Designing an antibody Fv against an MmcQ/YjbR family protein

The target is an MmcQ/YjbR family DNA-binding protein from Alphaproteobacteria. Its site combines strands bearing aromatic side chains, their neighboring loops and a helix rich in charged residues.

Target sequence: MIKPEKLRAEALKLPHALERPHFDWASFRVDAQKGKIFATLPPHHEFSNVFLTPDEQRMLCAAEPRIFFPVPNKWGEKGATSIRLAACDLATLRSALVMSWRHAAPVQLHALLPGK

Starting Fv: VH: EVQLVESGGGLVQPGGSLRLSCAASGFSFEYYDMNWVRQAPGKGLEWVGEIETYNGDYTTHYAESVKGRFTISRDDSKNSLYLQMNSLKTEDTAVYYCARLEPPPGVDSSRYGETDPWGQGTTVTVSS VL: DIVMTQTPLSLSVTPGQPASISCKSSQSLDWKGRVTYLNWVLQKPGQSPQRLIYEASNRVSGVPDRFSGSGSGTDFTLKISRVEAEDVGVYYCMQDRFGYTFGQGTKLEIK

The predicted pose of the binder on its target:
């Protein structure tokens, strides 16, 4: 189970991560030229959204259906994926955040990811 | 306040070229897919194309009627959307709107109506 | 290319009477039973278009409850239970699964 404060802390550890308001949601983006949003967090904090490819979404939802589900709108068909925070562990959260961050970050920044 | 303002319309001969601009303000332009929609005189709405921002690359999609002739681009540093129109035909005569037709990525669909702006349109007339 | 076909193309309605507009798509607009990519848009005279219904049946905030949408797959309906004078304009169905496609429009007039 992941608390919203922990999700926020883990997202902000990623290179160039910056939190901004996104309507009444929180968003986390790569603060760089052409950097994009890699995660969002709704005010009710039951889940967090990450932005994956449709193939990555399919794999994660099949492997961990208690944790991952497609966002139930147009963005879900494009690969946006919800993480059920109550069912998620820290290793799974970190992996999903890095996966999304890699799509949001220019390739030059990928070498900044910490080795673990 | 969210605004979209089109410009660059005018009179052009068949076979000619024209470039439309759309200035956006009041929102974080770089996070949104943007669209061009046109309406010929006395006719219905016709989608022209979009430029996506989801997951990195600025992928473009076009209606079949304009593929190969029209090019959509954007400059996020200027909050601007562009439509380059080449090989214009008389049937391209229309009012051209820029529009934000999607909610921002990663929020629920209930936001469709709240931030669904269209510009006032710019008129393109293709005539001999 | 997706084709969106509306019927009828024109309606003339006495105030207080119901109206119904049909929309058919050439391809399914459903994704995994989770999303239906069908919208209803109204363009009032001299105004920019406005979305009334998203995902086939959900009213946009502020849209009166006399408007209702229904349908799935390829067949969709917009109903107005009691037409009012301010409802005049052109109604479009619009798919947003594969780019965007508008129907031909249905002009609603007051008799």
């Amino acid at each position: 189970m992941i608390k919203p404060e922990k999700l926020r802390a883990e997202a902000l550890k990623l290179p160039h991560a910056l939190e901004r308001p996104h309507f009444d949601w929180a968003s986390f983006r790569v603060d760089a030229q052409k950097g994009k949003i890699f995660a969002t967090l709704p005010p009710h904090h039951e889940f967090s959204n990450v932005f994956l490819t449709p193939d990555e979404q399919r794999m994660l939802c099949a492997a961990e259906p208690r944790i991952f589900f497609p966002v139930p709108n147009k963005w879900g068909e494009k690969g946006a994926t919800s993480i059920r925070l109550a069912a998620c562990d820290l290793a799974t959260l970190r992996s999903a955040l890095v996966m999304s961050w890699r799509h949001a970050a220019p390739v030059q920044l990928h070498a900044l990811l910490p080795g673990k | 306040e969210v605004q979209l303002v089109e410009s660059g319309g005018g009179l052009v001969q068949p076979g000619g070229s024209l470039r439309l601009s759309c200035a956006a303000s009041g929102f974080s332009f770089e996070y949104y897919d943007m669209n061009w929609v046109r309406q010929a005189p006395g006719k219905g709405l016709e989608w022209v194309g979009e430029i996506e921002t989801y997951n990195g690359d600025y992928t473009t999609h076009y209606a079949e009627s304009v593929k190969g002739r029209f090019t959509i681009s954007r400059d996020d540093s200027k909050n601007s959307l562009y439509l380059q129109m080449n090989s214009l035909k008389t049937e391209d005569t229309a009012v051209y709107y820029c529009a934000r037709l999607e909610p921002p990525p990663g929020v629920d669909s209930s936001r469709y109506g709240e931030t669904d702006p269209w510009g006032q349109g710019t008129t393109v007339t293709v005539s001999s | 290319d997706i084709v969106m076909t509306q019927t009828p193309l024109s309606l003339s309605v006495t105030p207080g009477q119901p109206a119904s507009i049909s929309c058919k798509s050439s391809q399914s607009l459903d994704w995994k039973g989770r999303v239906t990519y069908l919208n209803w848009v109204l363009q009032k005279p001299g105004q920019s278009p406005q979305r009334l219904i998203y995902e086939a049946s959900n009213r946009v905030s502020g849209v009166p409850d006399r408007f209702s949408g229904s349908g799935s797959g390829t067949d969709f309906t917009l109903k107005i239970s009691r037409v009012e004078a301010e409802d005049v304009g052109v109604y479009y169905c619009m798919q947003d699964r594969f780019g965007y496609t508008f129907g031909q429009g249905t002009k609603l007039e007051i008799k």

Binder residues are marked HC for the heavy chain or LC for the light chain, and unmarked residues belong to the target. Numbering is sequential along each chain. All structures, and all effects on binding, are computed rather than measured.

Trial 1 combines HC Thr115→Asp with LC Trp31→Phe. The threonine rests on Phe23, while the tryptophan spans Pro70, Gly76 and Glu77. The predicted effect on binding, judged against the start, is a reduction, so neither change is kept. The aspartate finds no stable partner, and the phenylalanine reaches only Glu77. Lost packing at either position could be responsible.

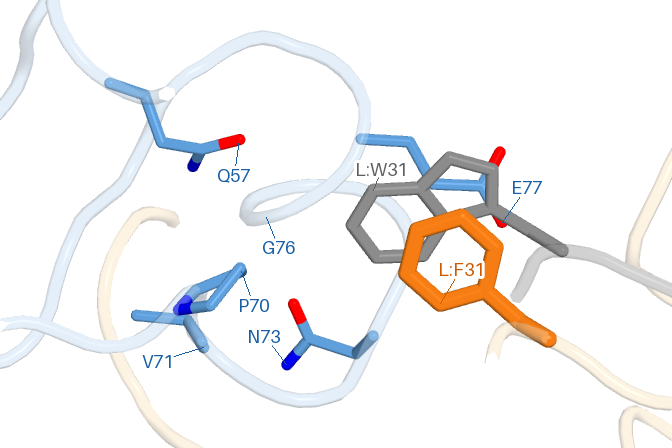
LC Trp31→Phe, with the old side chain gray, the new one orange and target residues, including Pro70, Gly76 and Glu77, blue. Throughout, dashed lines are the polar contacts of just the one model drawn; a bond that most other predictions lack is treated as absent in the text.

Trial 2 makes HC Pro104→Phe and LC Phe98→Arg. The proline, in CDR-H3, lies against His22, and the CDR-L3 phenylalanine has no lasting target contact. For this pair, computed binding is higher, and both changes carry forward. HC Phe104 only grazes Trp75, and LC Arg98 does not engage the target, so the contacts leave the gain unexplained.

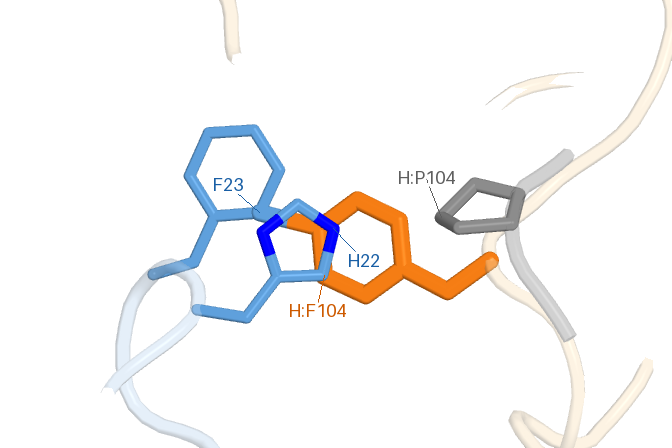
HC Pro104→Phe, shown with His22 and Phe23.

Trial 3 pairs HC Phe104→Met with LC Tyr37→Phe. The old phenylalanine brushes Trp75, while the CDR-L1 tyrosine leans on Lys74 and hydrogen-bonds to Glu77. These changes are expected to lower affinity and are dropped. The methionine meets Trp25, and LC Phe37 lies against Asn73, Lys74 and Glu77. Without a hydroxyl, however, it cannot donate a hydrogen bond to the carboxylate, a plausible cost. The bond from LC Tyr100 to Lys74 also disappears.

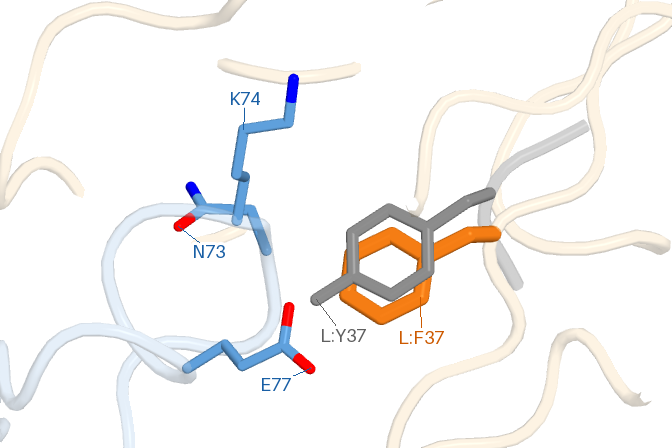
LC Tyr37→Phe, shown with Asn73, Lys74 and Glu77.

Trial 4 couples HC Tyr31→Ala with LC Tyr37→Phe. HC Tyr31, in CDR-H1, touches His22 and Ile37 and hydrogen-bonds to Arg29, while LC Tyr37 holds Lys74 and Glu77. This binder is predicted to stick far worse than the best design so far and is set aside. The alanine scarcely reaches Ile37, and the Glu77 bond is gone. The binder also shifts, and HC Asn55 and HC Asp57 lose Lys36. Weakening two anchors at once may allow that movement.

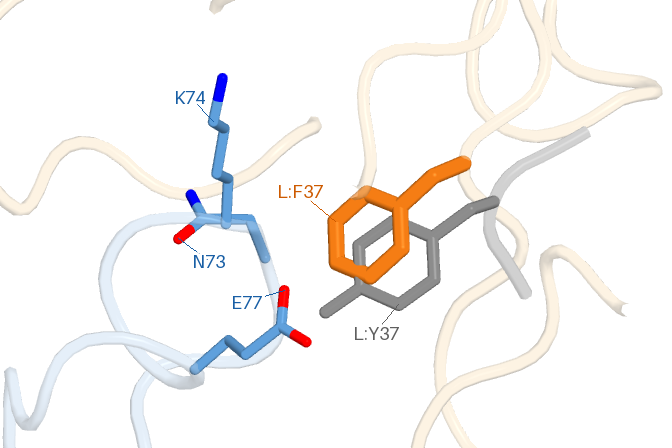
LC Tyr37→Phe, with target residues Asn73, Lys74 and Glu77.

Trial 5 joins HC Ser109→Tyr to LC Tyr37→Phe. The serine skims Pro72 and Asn73, and LC Tyr37 again starts on Lys74 and Glu77. In the prediction, this binder falls far short of the best design so far, which stands. HC Tyr109 makes no stable contact, LC Phe37 loses Glu77, and HC Tyr31 loses its bond to Arg29. Every variant lacking the LC Tyr37 hydroxyl fares worse, which suggests that it matters, although it is never removed alone.

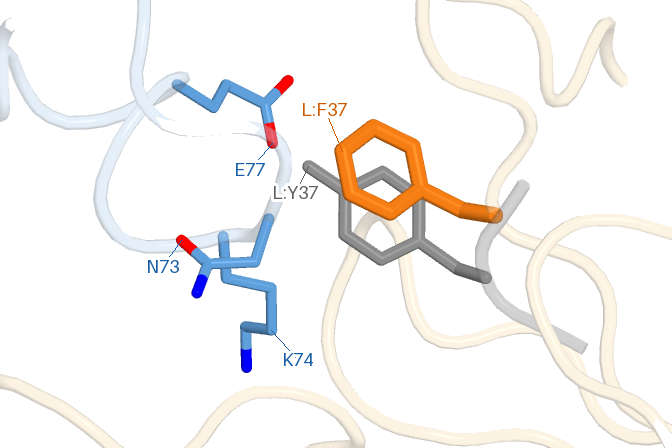
A close view of LC Tyr37→Phe with Asn73, Lys74 and Glu77.

Trial 6 makes HC Glu102→Leu and HC Ser109→Trp in CDR-H3. The glutamate lies against Lys74 and Trp75 and forms a salt bridge with the lysine, while the serine skims Pro72 and Asn73. The modelled interface is about as good as that of the best design so far, and the changes are not adopted. Leucine keeps the packing without the charge, and the tryptophan finds no partner. The salt bridge may be dispensable, or a new contact between HC Tyr54 and Arg29 may offset its loss.

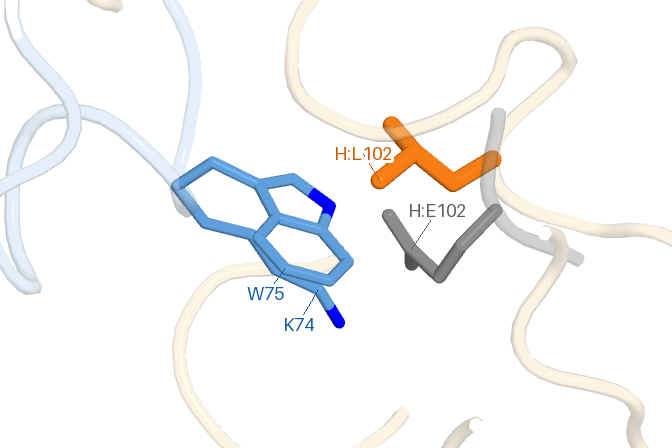
HC Glu102→Leu, shown with Lys74 and Trp75.

Trial 7 combines HC Arg111→Leu with LC Trp31→Tyr. The arginine forms a salt bridge with Asp24, and the tryptophan covers Pro70, Gly76 and Glu77. The computed effect is a reduction in binding, so both changes are discarded. Leucine loses the target, and tyrosine retains only Glu77, as phenylalanine does in trial 1. A single ring seems too small for this patch, though the missing salt bridge may also contribute.

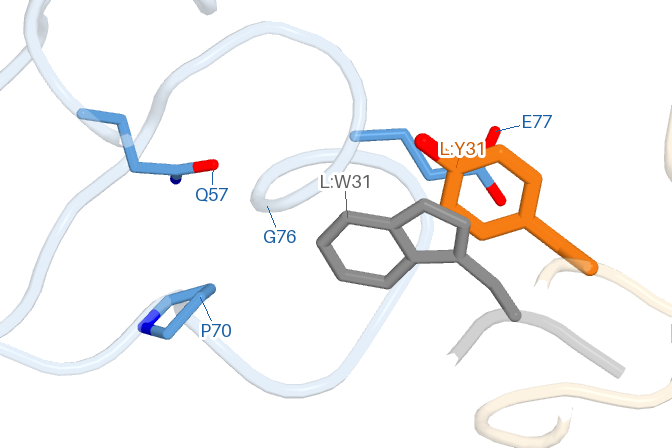
LC Trp31→Tyr, shown with Gln57, Pro70, Gly76 and Glu77.

Trial 8 makes HC Tyr31→Val and HC Asn55→Gln. The tyrosine contacts His22, Ile37 and Arg29. The asparagine, in CDR-H2, rests on Lys36 and hydrogen-bonds to the Ile37 backbone. Predicted binding is higher, and this becomes the best design so far. Valine settles against His22 and Phe23. Glutamine keeps the backbone bond and adds packing on Ile37, perhaps because its extra methylene gives the same amide more reach. HC Phe104 also gains Phe51, and the credit cannot be divided between the changes.

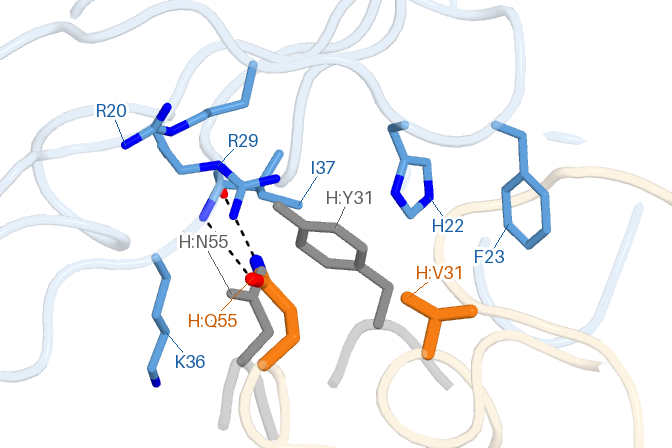
HC Tyr31→Val and HC Asn55→Gln, shown with His22, Phe23, Arg29, Lys36 and Ile37.

Trial 9 pairs the reversal HC Val31→Tyr with LC Arg34→Leu. The valine touches His22 and Phe23, while the CDR-L1 arginine has no stable contact in this design. The pair is expected to raise affinity and is kept. The tyrosine now hydrogen-bonds to His22 and lies against both His22 and Trp25. Leucine covers Pro70 and Pro72, whose nonpolar rings should suit it, and HC Gln55 extends to Trp75. Any of these may help. Notice that a restored residue need not regain its former contacts.

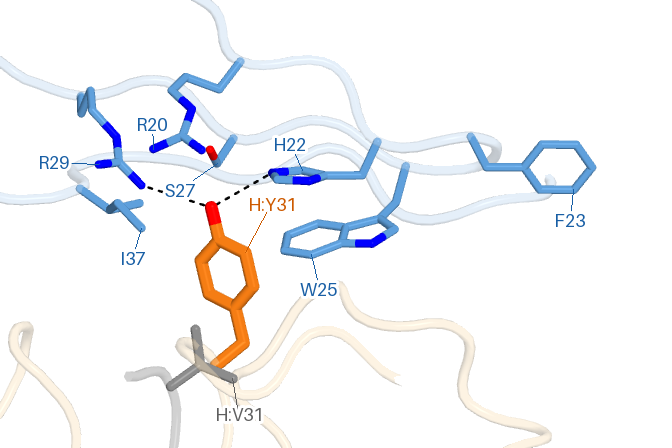
HC Val31→Tyr, shown with His22, Phe23, Trp25 and Arg29.

Trial 10 makes HC Gln55→Val and HC Asp108→Arg. The glutamine touches Lys36, Ile37 and Trp75 and hydrogen-bonds to the first two. The aspartate rests on Pro43, near the like charge of Asp24. This binder is predicted to stick far worse than the best design so far and is dropped. Valine keeps only the bond from its own backbone to Lys36, and arginine meets Pro72. Losing the long polar side chain probably outweighs any relief of charge repulsion.

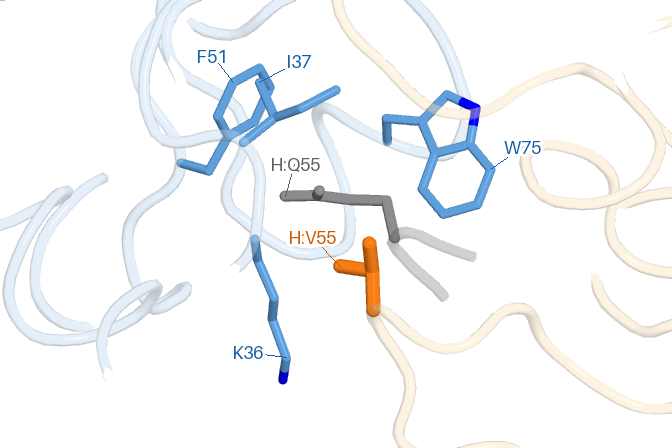
HC Gln55→Val, shown with Lys36, Ile37, Phe51 and Trp75.

Trial 11 combines HC Leu101→Gly with the reversal LC Leu34→Arg. HC Leu101 has no lasting target contact, and LC Leu34 covers Pro70 and Pro72. The modelled binder outperforms the best design so far and replaces it. Arginine keeps both proline contacts and adds a hydrogen bond to the Pro70 backbone. Glycine does not engage the target but may let CDR-H3 settle differently, since neighboring HC Glu102 gains packing on Lys74. Either change could account for the improvement.

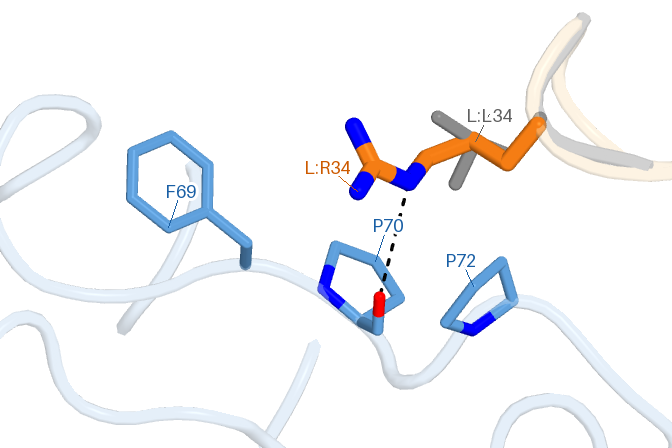
LC Leu34→Arg, shown with Phe69, Pro70 and Pro72.

Trial 12 makes HC Phe104→Leu and HC Asp108→Tyr. The phenylalanine by now nestles among Ile37, Thr40, Phe51 and Trp75, and the aspartate remains near Asp24. The computed interface is about equal to that of the best design so far, which is retained. Leucine contacts Trp25, Phe51 and Trp75, suggesting that this largely hydrophobic patch can accept an aliphatic side chain. The tyrosine has no stable partner, and removing the like charge brings no evident benefit in this pairing.

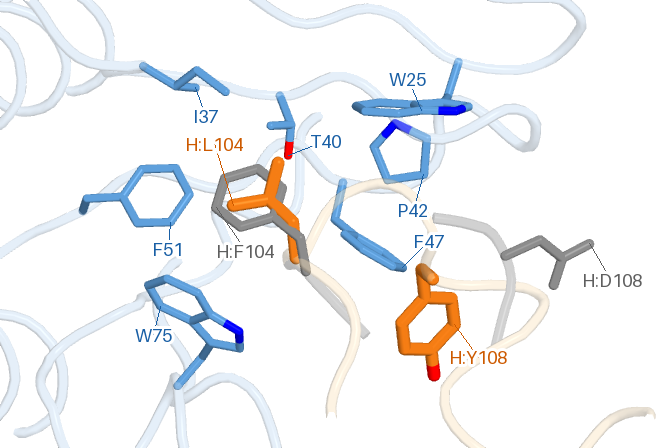
HC Phe104→Leu and HC Asp108→Tyr, shown with Trp25, Ile37, Thr40, Phe51 and Trp75.

Trial 13 couples HC Ser28→Thr with HC Thr53→Leu. HC Ser28 makes no lasting contact, and HC Thr53 just brushes Trp75. The predicted effect is a large reduction in binding, and neither change is kept. The new residues touch the target as little as the old ones. Nearby, however, HC Tyr54 loses its bond to the Gly35 backbone, and HC Gln55 loses its Lys36 bond and Ile37 packing. The bulkier leucine may displace CDR-H2.

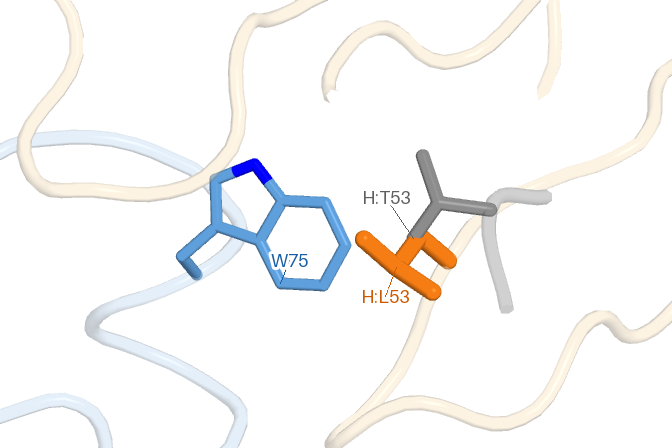
HC Thr53→Leu, shown with Trp75.

Trial 14 pairs HC Phe104→Tyr with LC Trp31→His. The phenylalanine contacts Ile37, Thr40, Phe51 and Trp75, and the tryptophan spans Pro70, Gly76 and Glu77. Computed binding is lower, so the best design so far stands. Tyrosine preserves the phenylalanine's contacts, whereas histidine keeps only Glu77. This again points to the smaller ring, although a cost from placing a hydroxyl in a hydrophobic patch cannot be excluded.

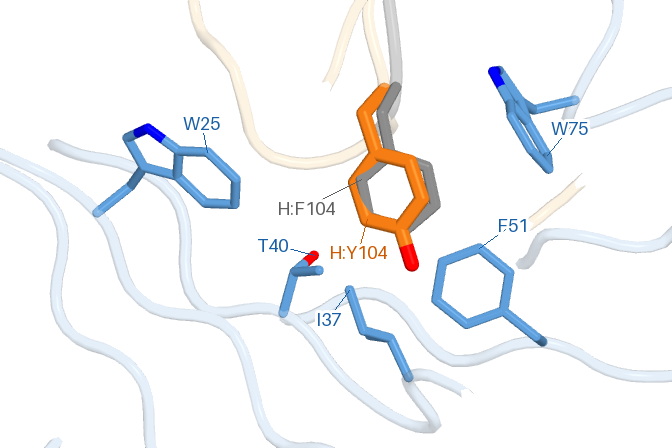
HC Phe104→Tyr, shown with Trp25, Ile37, Thr40, Phe51 and Trp75.

Trial 15 makes HC Pro105→Trp and LC Glu55→Trp. The proline fits against Asn49, Phe51, Val71 and Trp75, and its backbone hydrogen-bonds to Thr40. The glutamate, in CDR-L2, grazes Pro72. These changes are expected to lower affinity greatly and are discarded. LC Trp55 rests on Pro72, but HC Trp105 touches only Thr40 and Asn49 and loses the backbone bond. The space that holds proline is probably too tight for an indole.

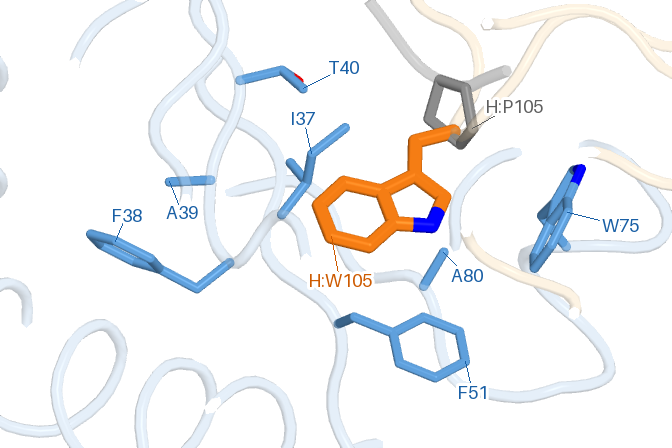
HC Pro105→Trp, shown with Ile37, Thr40, Phe51 and Trp75.

The best design overall comes from trial 11 and is predicted to bind far better than the start, with a confidently modelled interface. It carries HC Asn55→Gln, HC Leu101→Gly, HC Pro104→Phe and LC Phe98→Arg.

Final Fv: VH: EVQLVESGGGLVQPGGSLRLSCAASGFSFEYYDMNWVRQAPGKGLEWVGEIETYQGDYTTHYAESVKGRFTISRDDSKNSLYLQMNSLKTEDTAVYYCARGEPFPGVDSSRYGETDPWGQGTTVTVSS VL: DIVMTQTPLSLSVTPGQPASISCKSSQSLDWKGRVTYLNWVLQKPGQSPQRLIYEASNRVSGVPDRFSGSGSGTDFTLKISRVEAEDVGVYYCMQDRRGYTFGQGTKLEIK

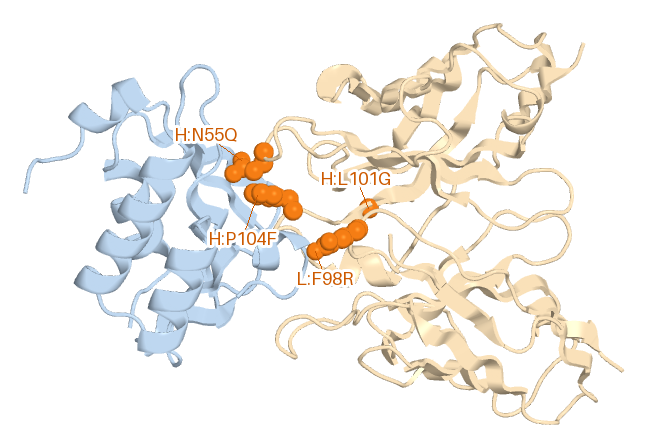
The whole final complex, with the target pale blue, the binder pale orange and side chains that differ from the start as orange spheres.

The predictions favor a hydrophobic CDR-H3 against Phe51 and Trp75, with compact proline at HC 105 and phenylalanine, or perhaps leucine, at HC 104. They favor a long amide at HC 55 for Lys36 and Ile37, a broad tryptophan at LC 31 for Pro70, Gly76 and Glu77, and a tyrosine hydroxyl at LC 37 for Glu77. The best design also sets HC Tyr31 against His22 and Trp25, sets LC Arg34 against Pro70 and Pro72, and has glycine at HC 101. Complementary charges surround these contacts: HC Glu30, HC Glu50, HC Glu52 and HC Asp57 pair with Arg20, Lys74, Lys78 and Lys36 respectively, and LC Arg97 pairs with Glu77.

Because the changes come in pairs, advice on any one position is an inference. With that caution, the predictions argue against smaller rings at LC 31, loss of the hydroxyl at LC 37, alanine at HC 31, valine at HC 55, and added bulk at HC 53 or HC 105.